# Side-chain changes in a helical minibinder against a Massilia tetratricopeptide repeat protein

The starting design was a 67-residue minibinder that laid two helices against a largely helical patch near the N-terminus of its target, a tetratricopeptide repeat protein from an unclassified Massilia. All structures and effects on binding were computed predictions, not measurements.

Target sequence, possibly one domain of the protein: MQAATRRFPNNADLLYDFALLAEKTGHLDVMEQSLREVMRMAPENHHAYNALGYSLAERNTRLDEARVLVEKALSMAPEDPFIMDSMGWVEYRLGNLDAAEAHLRRAYGLRRDPEIAVHRAKSCGRKASAATPSNCGWKRAPRTRRTTPPAQHAGAPAFVPVK

Starting binder sequence: NEKEEKNEALMAIIMILLQIITFLEMLEEALEEKGDSPESREIKRLAKKAIRELEKIITKIIDIMEQ

A model of the two together, with the target as the first chain:
């Protein structure tokens, strides 16, 4: 049993994909354990830090840790609109609605992604709870599928990341 | 010890299944580049279906590992 596990290459990309599947299916402890292992195997892999930080923010738990994780990811990829989106979502959960809007506006300006649009609309609506969404310069977006980073070959992105 | 050995075997199976999913995703991408035909749409449909079934299997294995 242990020998079979040891025969597979240490492939941080496969373990990252496993973590995302675990998250998608509600196995959140497995997801976190797996992402922390990815961070140990490939400490430069900003996707792992961003994914864990975003997951914590989505669950509205351990928000200070979520912010540290996403800030680390942003330091590695400072122009990545999906990490800016994660920063915005963390700030949204922390109640820092001006900061959230700033991050999300910048993210959407770099990439007009439907999920970033949804986060921006939610942040705007909470900030101006009595005001109409038009105060944030938006139309209601169509409902979007959850977008997650696709599986990648070792060391190189194979697909456009979506978070 | 016996649980640890079981879980390591189950994790090895999960890694193999994830590699198969990766190959199916690469197949989908390759077919997208070749353009749209009835045959390519059907193969992409079958690949998507296989991916979903493999994900279900992996999820069940995770459930077993957590017991």

On the binder's first helix, M11, I14 and L18 gathered around target F18. Binder A12 and I16 rested on target F8, M15 met target L14 and L15, and Q19 also reached target L14.

On the second helix, binder I58 lay against target F18 and L21, and I62 against target F18, A22 and H27. Binder E55 touched target L21 and formed a salt bridge with target K24. Binder T59 sat on target T25, D63 hydrogen-bonded to target H27 in a loop, and E66 leaned on target V30. Each step altered the current lead, meaning the best design up to that point.

## Step 1: T22V and M26R

Relative to the starting design, T22V with M26R gave a binder predicted to be about equivalent. On the first helix, T22 had grazed target L14 and H153, and valine merely brushed target L14 and D17. Binder position 26 made no lasting contact as methionine or arginine. Binder A12 lost its contact with target F8, and neither change was kept.

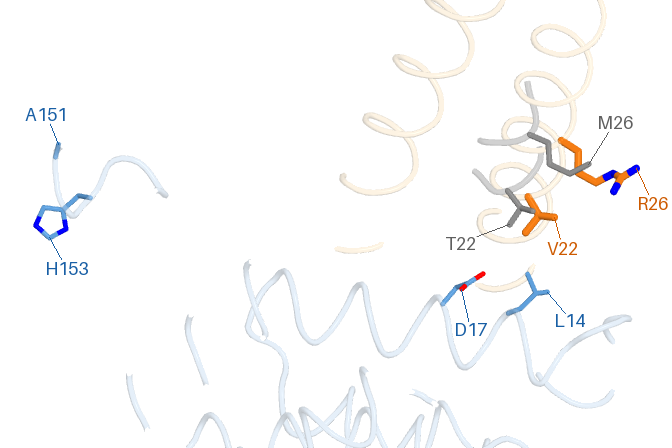
T22V and M26R are shown with target L14, D17, A151 and H153, with old side chains in gray, new ones in orange and target residues in blue. Here and below, any dashes link polar atoms that lie close in one sampled model; some don't hold up in repeat predictions, and the text doesn't count them.

## Step 2: T59S

With T59S, predicted binding rose sharply. The change removed a methyl group from the second helix while keeping the hydroxyl, and serine still rested on target T25. The binder shifted, bringing its M15 onto target F18 and its L18 onto target L14. In exchange, binder A12, M15 and I58 left target F8, L15 and F18, respectively. The smaller side chain may have let the helices settle more favorably. This variant became the current lead.

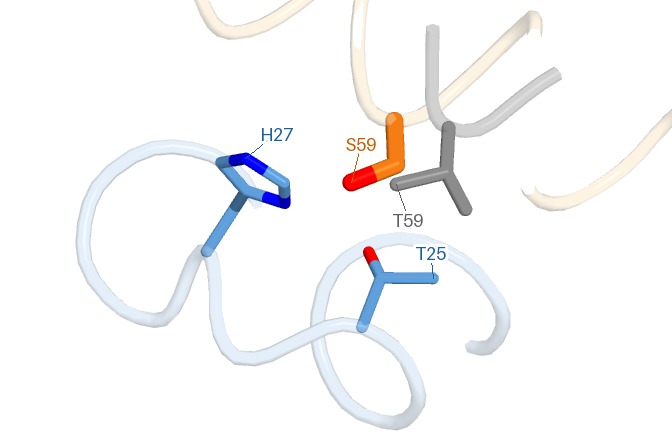
T59S is shown beside target T25 and H27.

## Step 3: E5R and L18V

According to the model, E5R with L18V probably raised affinity. Binder position 5 stayed clear of the target. Further along the first helix, valine kept leucine's contacts with target L14 and F18 and added target D17, while a shift in pose pressed binder E55 against target K24. A shorter, branched side chain may have suited the position, although the two changes were not separated. Both were carried forward.

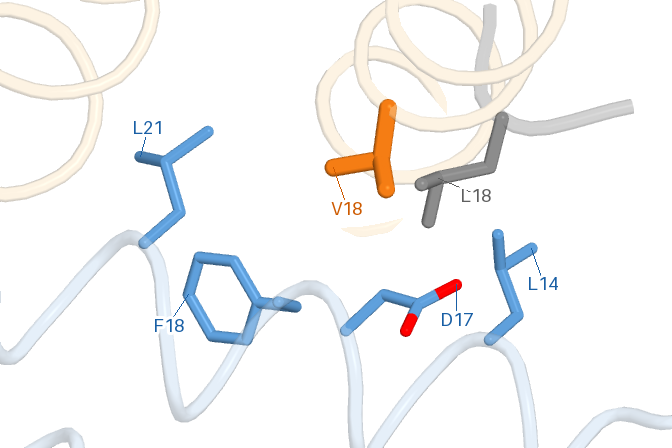
L18V is shown among target L14, D17, F18 and L21.

## Step 4: T22A and S59R

The changes T22A and S59R left the modelled hold on the target far looser. Alanine gave up the faint contact of binder T22 with target D17. Arginine still met target T25, but the binder moved and its E55 no longer lay against target K24. Bulk at position 59 was a plausible cause, though alanine could have contributed. The current lead stood.

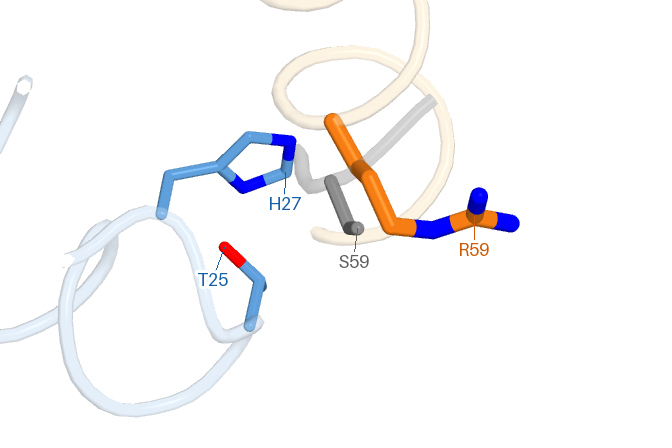
S59R is shown beside target T25 and H27.

## Step 5: E55R and E66Q

The binding prediction for E55R with E66Q was a large loss. Binder R55 retained the contact with target L21, but the salt bridge to target K24 gave way to two neighboring positive charges. Near the end of the second helix, Q66 exchanged glutamate's contact with target V30 for a hydrogen bond to target D29. Charge repulsion seemed the likelier source of the loss, and the pair was discarded.

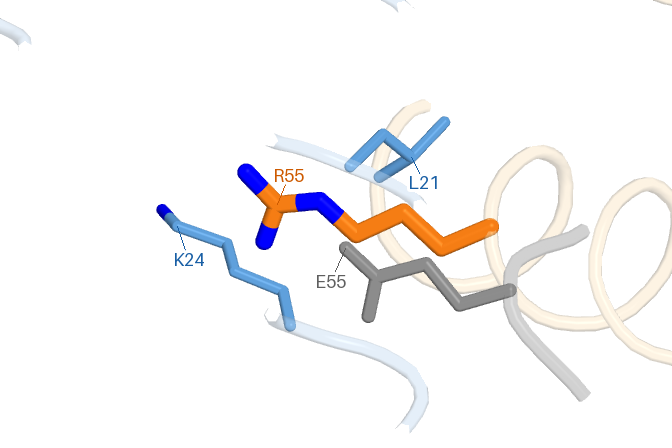
E55R is shown with target L21 and K24.

## Step 6: M15Y and D63Y

Compared with the current lead, M15Y with D63Y made a poorer predicted binder. Binder Y15 touched target F8 and L14, where methionine had touched L14 and F18. Binder Y63 only skimmed target H27, losing aspartate's hydrogen bond. In the altered pose, binder S59 hydrogen-bonded to that histidine and I62 reached target A22, while V18 left target L14. The new contacts apparently did not repay those lost, and neither change was retained.

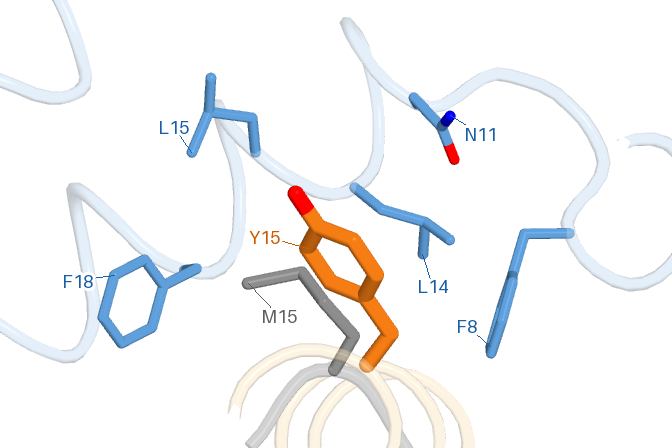
M15Y is shown with target F8, N11, L14, L15 and F18.

## Step 7: S59A and K60E

For S59A with K60E, computed binding fell steeply. Alanine still touched target T25, and binder position 60 had no stable contact before or after, so the contacts offered little explanation beyond a shift in pose. Either the missing hydroxyl or the charge reversal beside it could have mattered. The current lead was unchanged.

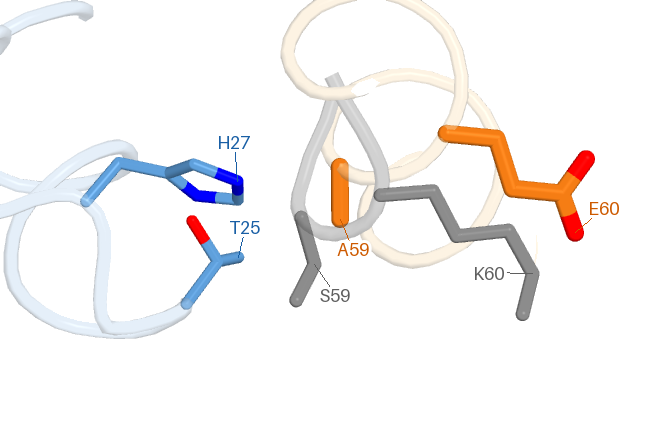
S59A and K60E are shown with target T25 and H27.

## Step 8: I14V and S59D

By the model's estimate, I14V with S59D probably lowered affinity a great deal. The variant could not be placed reliably on the target, so its contacts were unknown. Valine may have weakened the packing of binder position 14 against target F18, and aspartate may have put a charge into a close fit with target T25. Both changes were dropped.

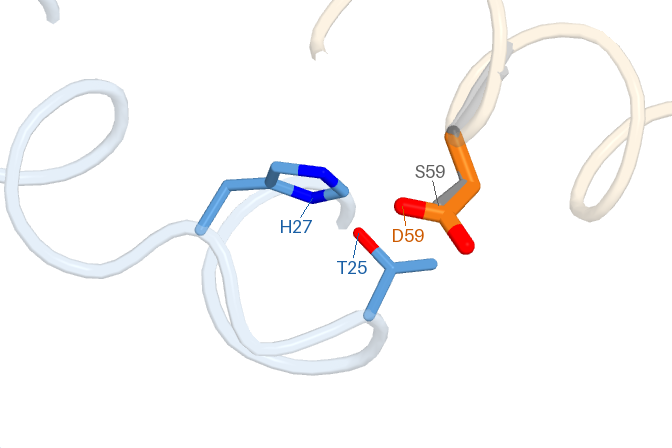
S59D is laid onto the earlier design's pose, beside target T25 and H27.

## Step 9: M15L and E66R

After M15L and E66R, the binder's predicted grip was much weaker. Again no dependable pose emerged. In the current lead, M15 lay across target L14 and F18, and E66 touched target V30. Branched leucine might have fitted less readily than flexible methionine, but its effect could not be separated from the charge reversal at position 66. The pair was set aside.

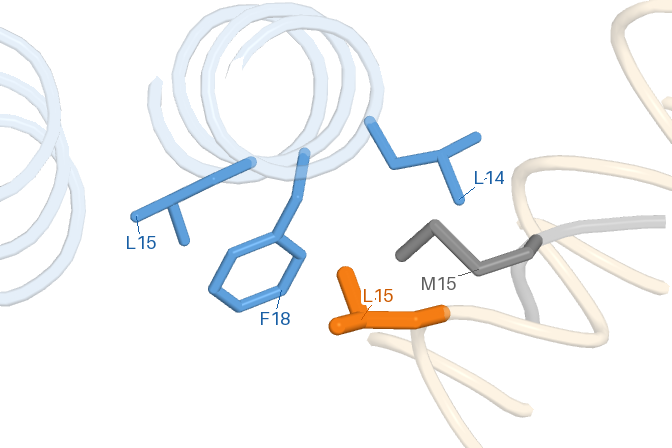
M15L is shown with target L14, L15 and F18.

## Step 10: M11L and V18P

The computed result for M11L with V18P was a large loss of binding. Binder M11 had touched target F18, and V18 had touched target L14, D17 and F18, but the variant's placement was too uncertain to compare. Proline lacks the backbone hydrogen needed for regular helical bonding, so it may have distorted the first helix at the heart of the interface. Neither change went forward.

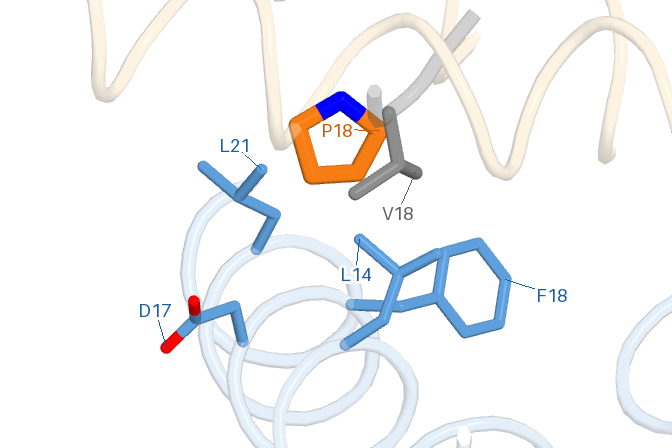
V18P is shown among target L14, D17, F18 and L21.

## Step 11: M15Y

Relative to the current lead, M15Y alone produced a roughly equivalent predicted binder. Tyrosine again kept target L14 and traded target F18 for F8, and binder I62 gained target A22 as the pose adjusted. Since this change was tolerated alone, the loss in step 6 probably came from D63Y, by itself or in combination. The current lead kept methionine.

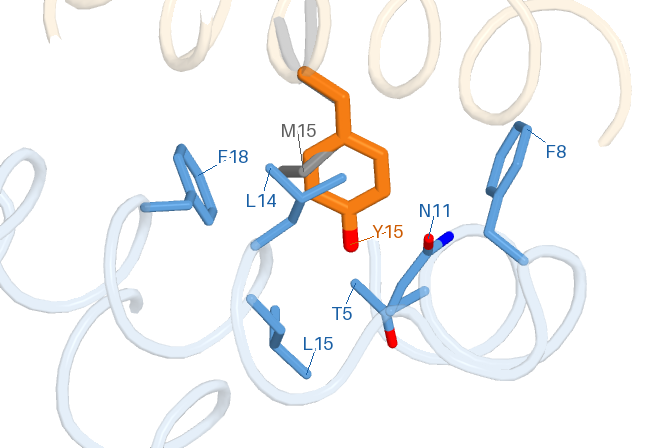
M15Y is shown near target F8, L14, L15 and F18, with the old binder laid onto the new pose.

## Step 12: Q19E and I62L

With Q19E and I62L, predicted binding was essentially flat. Binder E19 settled against target L14, which glutamine only grazed in the current lead. Binder L62 preserved isoleucine's contacts with target F18 and H27 despite some movement of the binder, suggesting that either hydrophobic shape could serve there. The changes were not adopted.

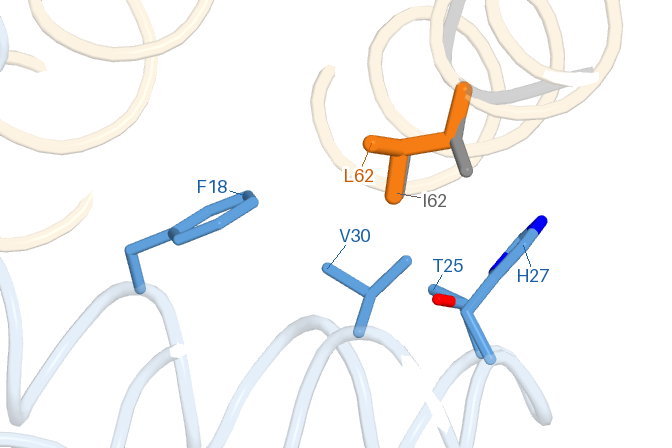
I62L is shown near target F18, T25, H27 and V30, with the old binder laid onto the new pose.

## Step 13: V18I

According to the model, V18I probably left affinity about the same. Isoleucine touched only target F18, whereas valine had also reached target L14 and D17. The binder repositioned, its E8 forming a salt bridge with target R7 and its M15 and M65 meeting target F8 and M1, respectively. These gains may have balanced the losses. Valine stayed.

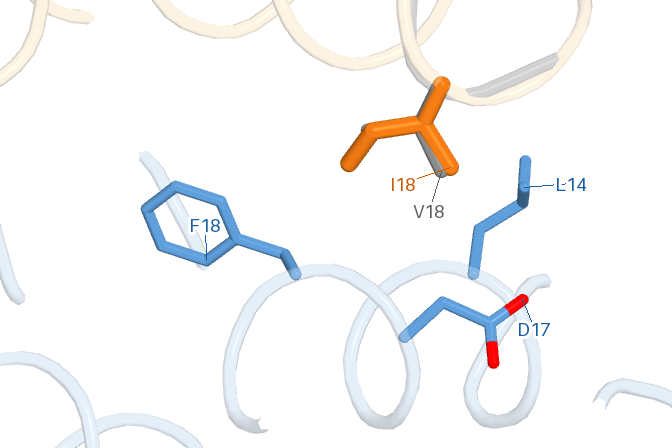
V18I is shown near target L14, D17 and F18, with the old binder laid onto the new pose.

## Step 14: E25Q and E66Q

The changes E25Q and E66Q tightened the modelled hold on the target. Binder position 25 made no persistent contact in either form. Binder Q66 again replaced the contact with target V30 by a hydrogen bond to target D29, and a shift brought binder M11 onto target A4.

An amide can donate a hydrogen bond to an aspartate that glutamate would repel, which may explain the gain, although removing the charge at position 25 could also have helped. The result strengthened the case against E55R in step 5. Both glutamines entered the current lead.

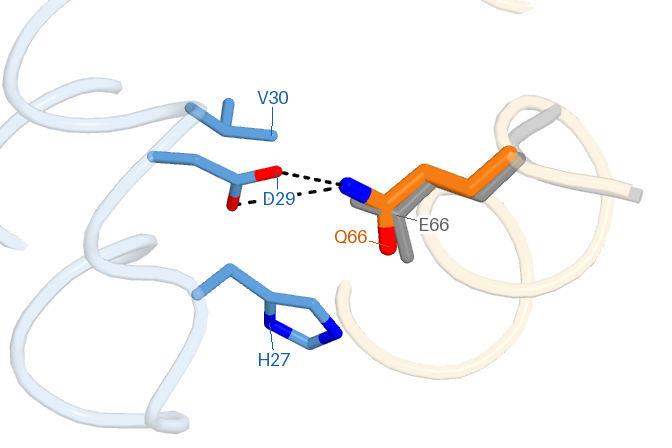
E66Q is shown near target H27, D29 and V30, with the old binder laid onto the new pose.

## Step 15: T22V and I58V

The binding prediction for T22V with I58V was a gain. Binder T22 had by now formed a hydrogen bond to target D17, and the similarly shaped valine rested against that residue instead. Binder V58 kept isoleucine's contact with target F18 and added target L21, which binder V18 relinquished. T22V had brought no evident benefit in step 1, hinting at a role for I58V, but the background and accompanying change differed there. Both valines were carried forward.

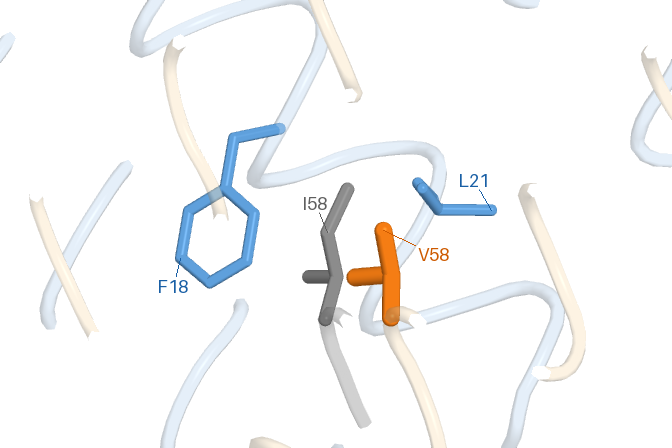
I58V is shown with target F18 and L21.

## Step 16: L46G and K48R

Against the current lead, L46G with K48R gave a binder predicted to be about as good. Both positions lay on the second helix and had no sustained contact with the target before or after, consistent with the flat result. Glycine generally destabilizes helices, but no cost to predicted binding was evident. Neither change was kept.

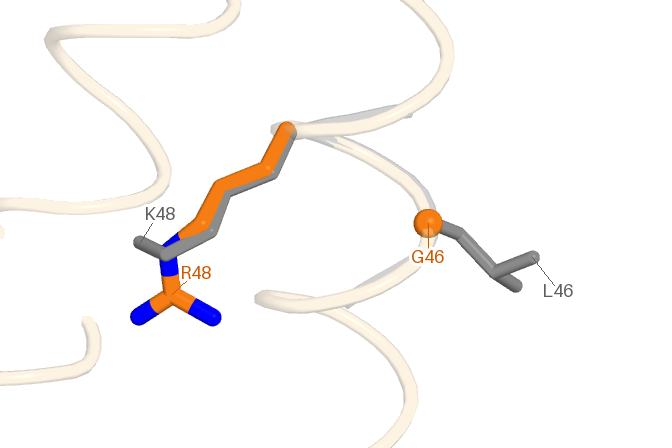
L46G and K48R are shown with the old binder laid onto the new pose and no target residue near enough to draw.

## The final design: E5R, L18V, T22V, E25Q, I58V, T59S and E66Q

The best design overall came from step 15. It was predicted to bind far better than the starting design, and its interface was modelled with confidence.

Final binder sequence: NEKERKNEALMAIIMILVQIIVFLQMLEEALEEKGDSPESREIKRLAKKAIRELEKIVSKIIDIMQQ

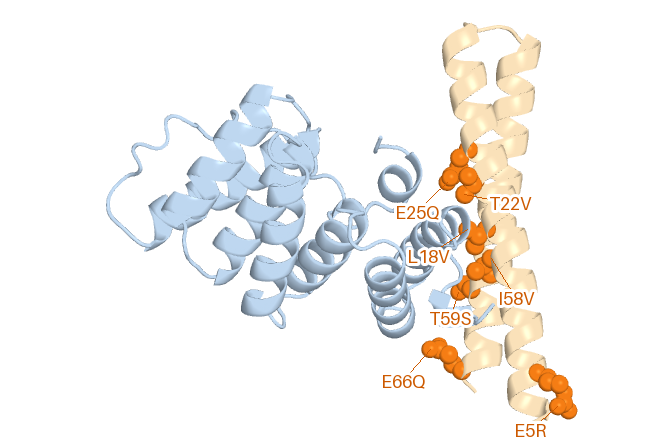
The final complex is shown with the target in pale blue, the binder in pale orange and the side chains that differ from the start as orange spheres.

The predictions favored a hydrophobic face centered on target F18, formed by binder M11, I14, M15, V18, V58 and I62 and extending to target L14 and L21. Binder Q19 and V22 bordered it at target L14 and D17. Compact valines at positions 18, 22 and 58 each arrived in an improving pair, while isoleucine at 18, tyrosine at 15 and, alongside Q19E, leucine at 62 were tolerated.

Beside that face, the predictions favored matched polar residues on the binder's second helix: an acid at 55 for target K24, a small serine at 59 against target T25, aspartate at 63 for target H27, and a neutral amide at 66 for target D29. Only T59S improved predicted binding as a lone change. The choices to avoid, all inferred from paired changes, were a positive charge at 55, arginine, aspartate or alanine at 59, a bulky ring at 63, and proline within the first helix's contact surface.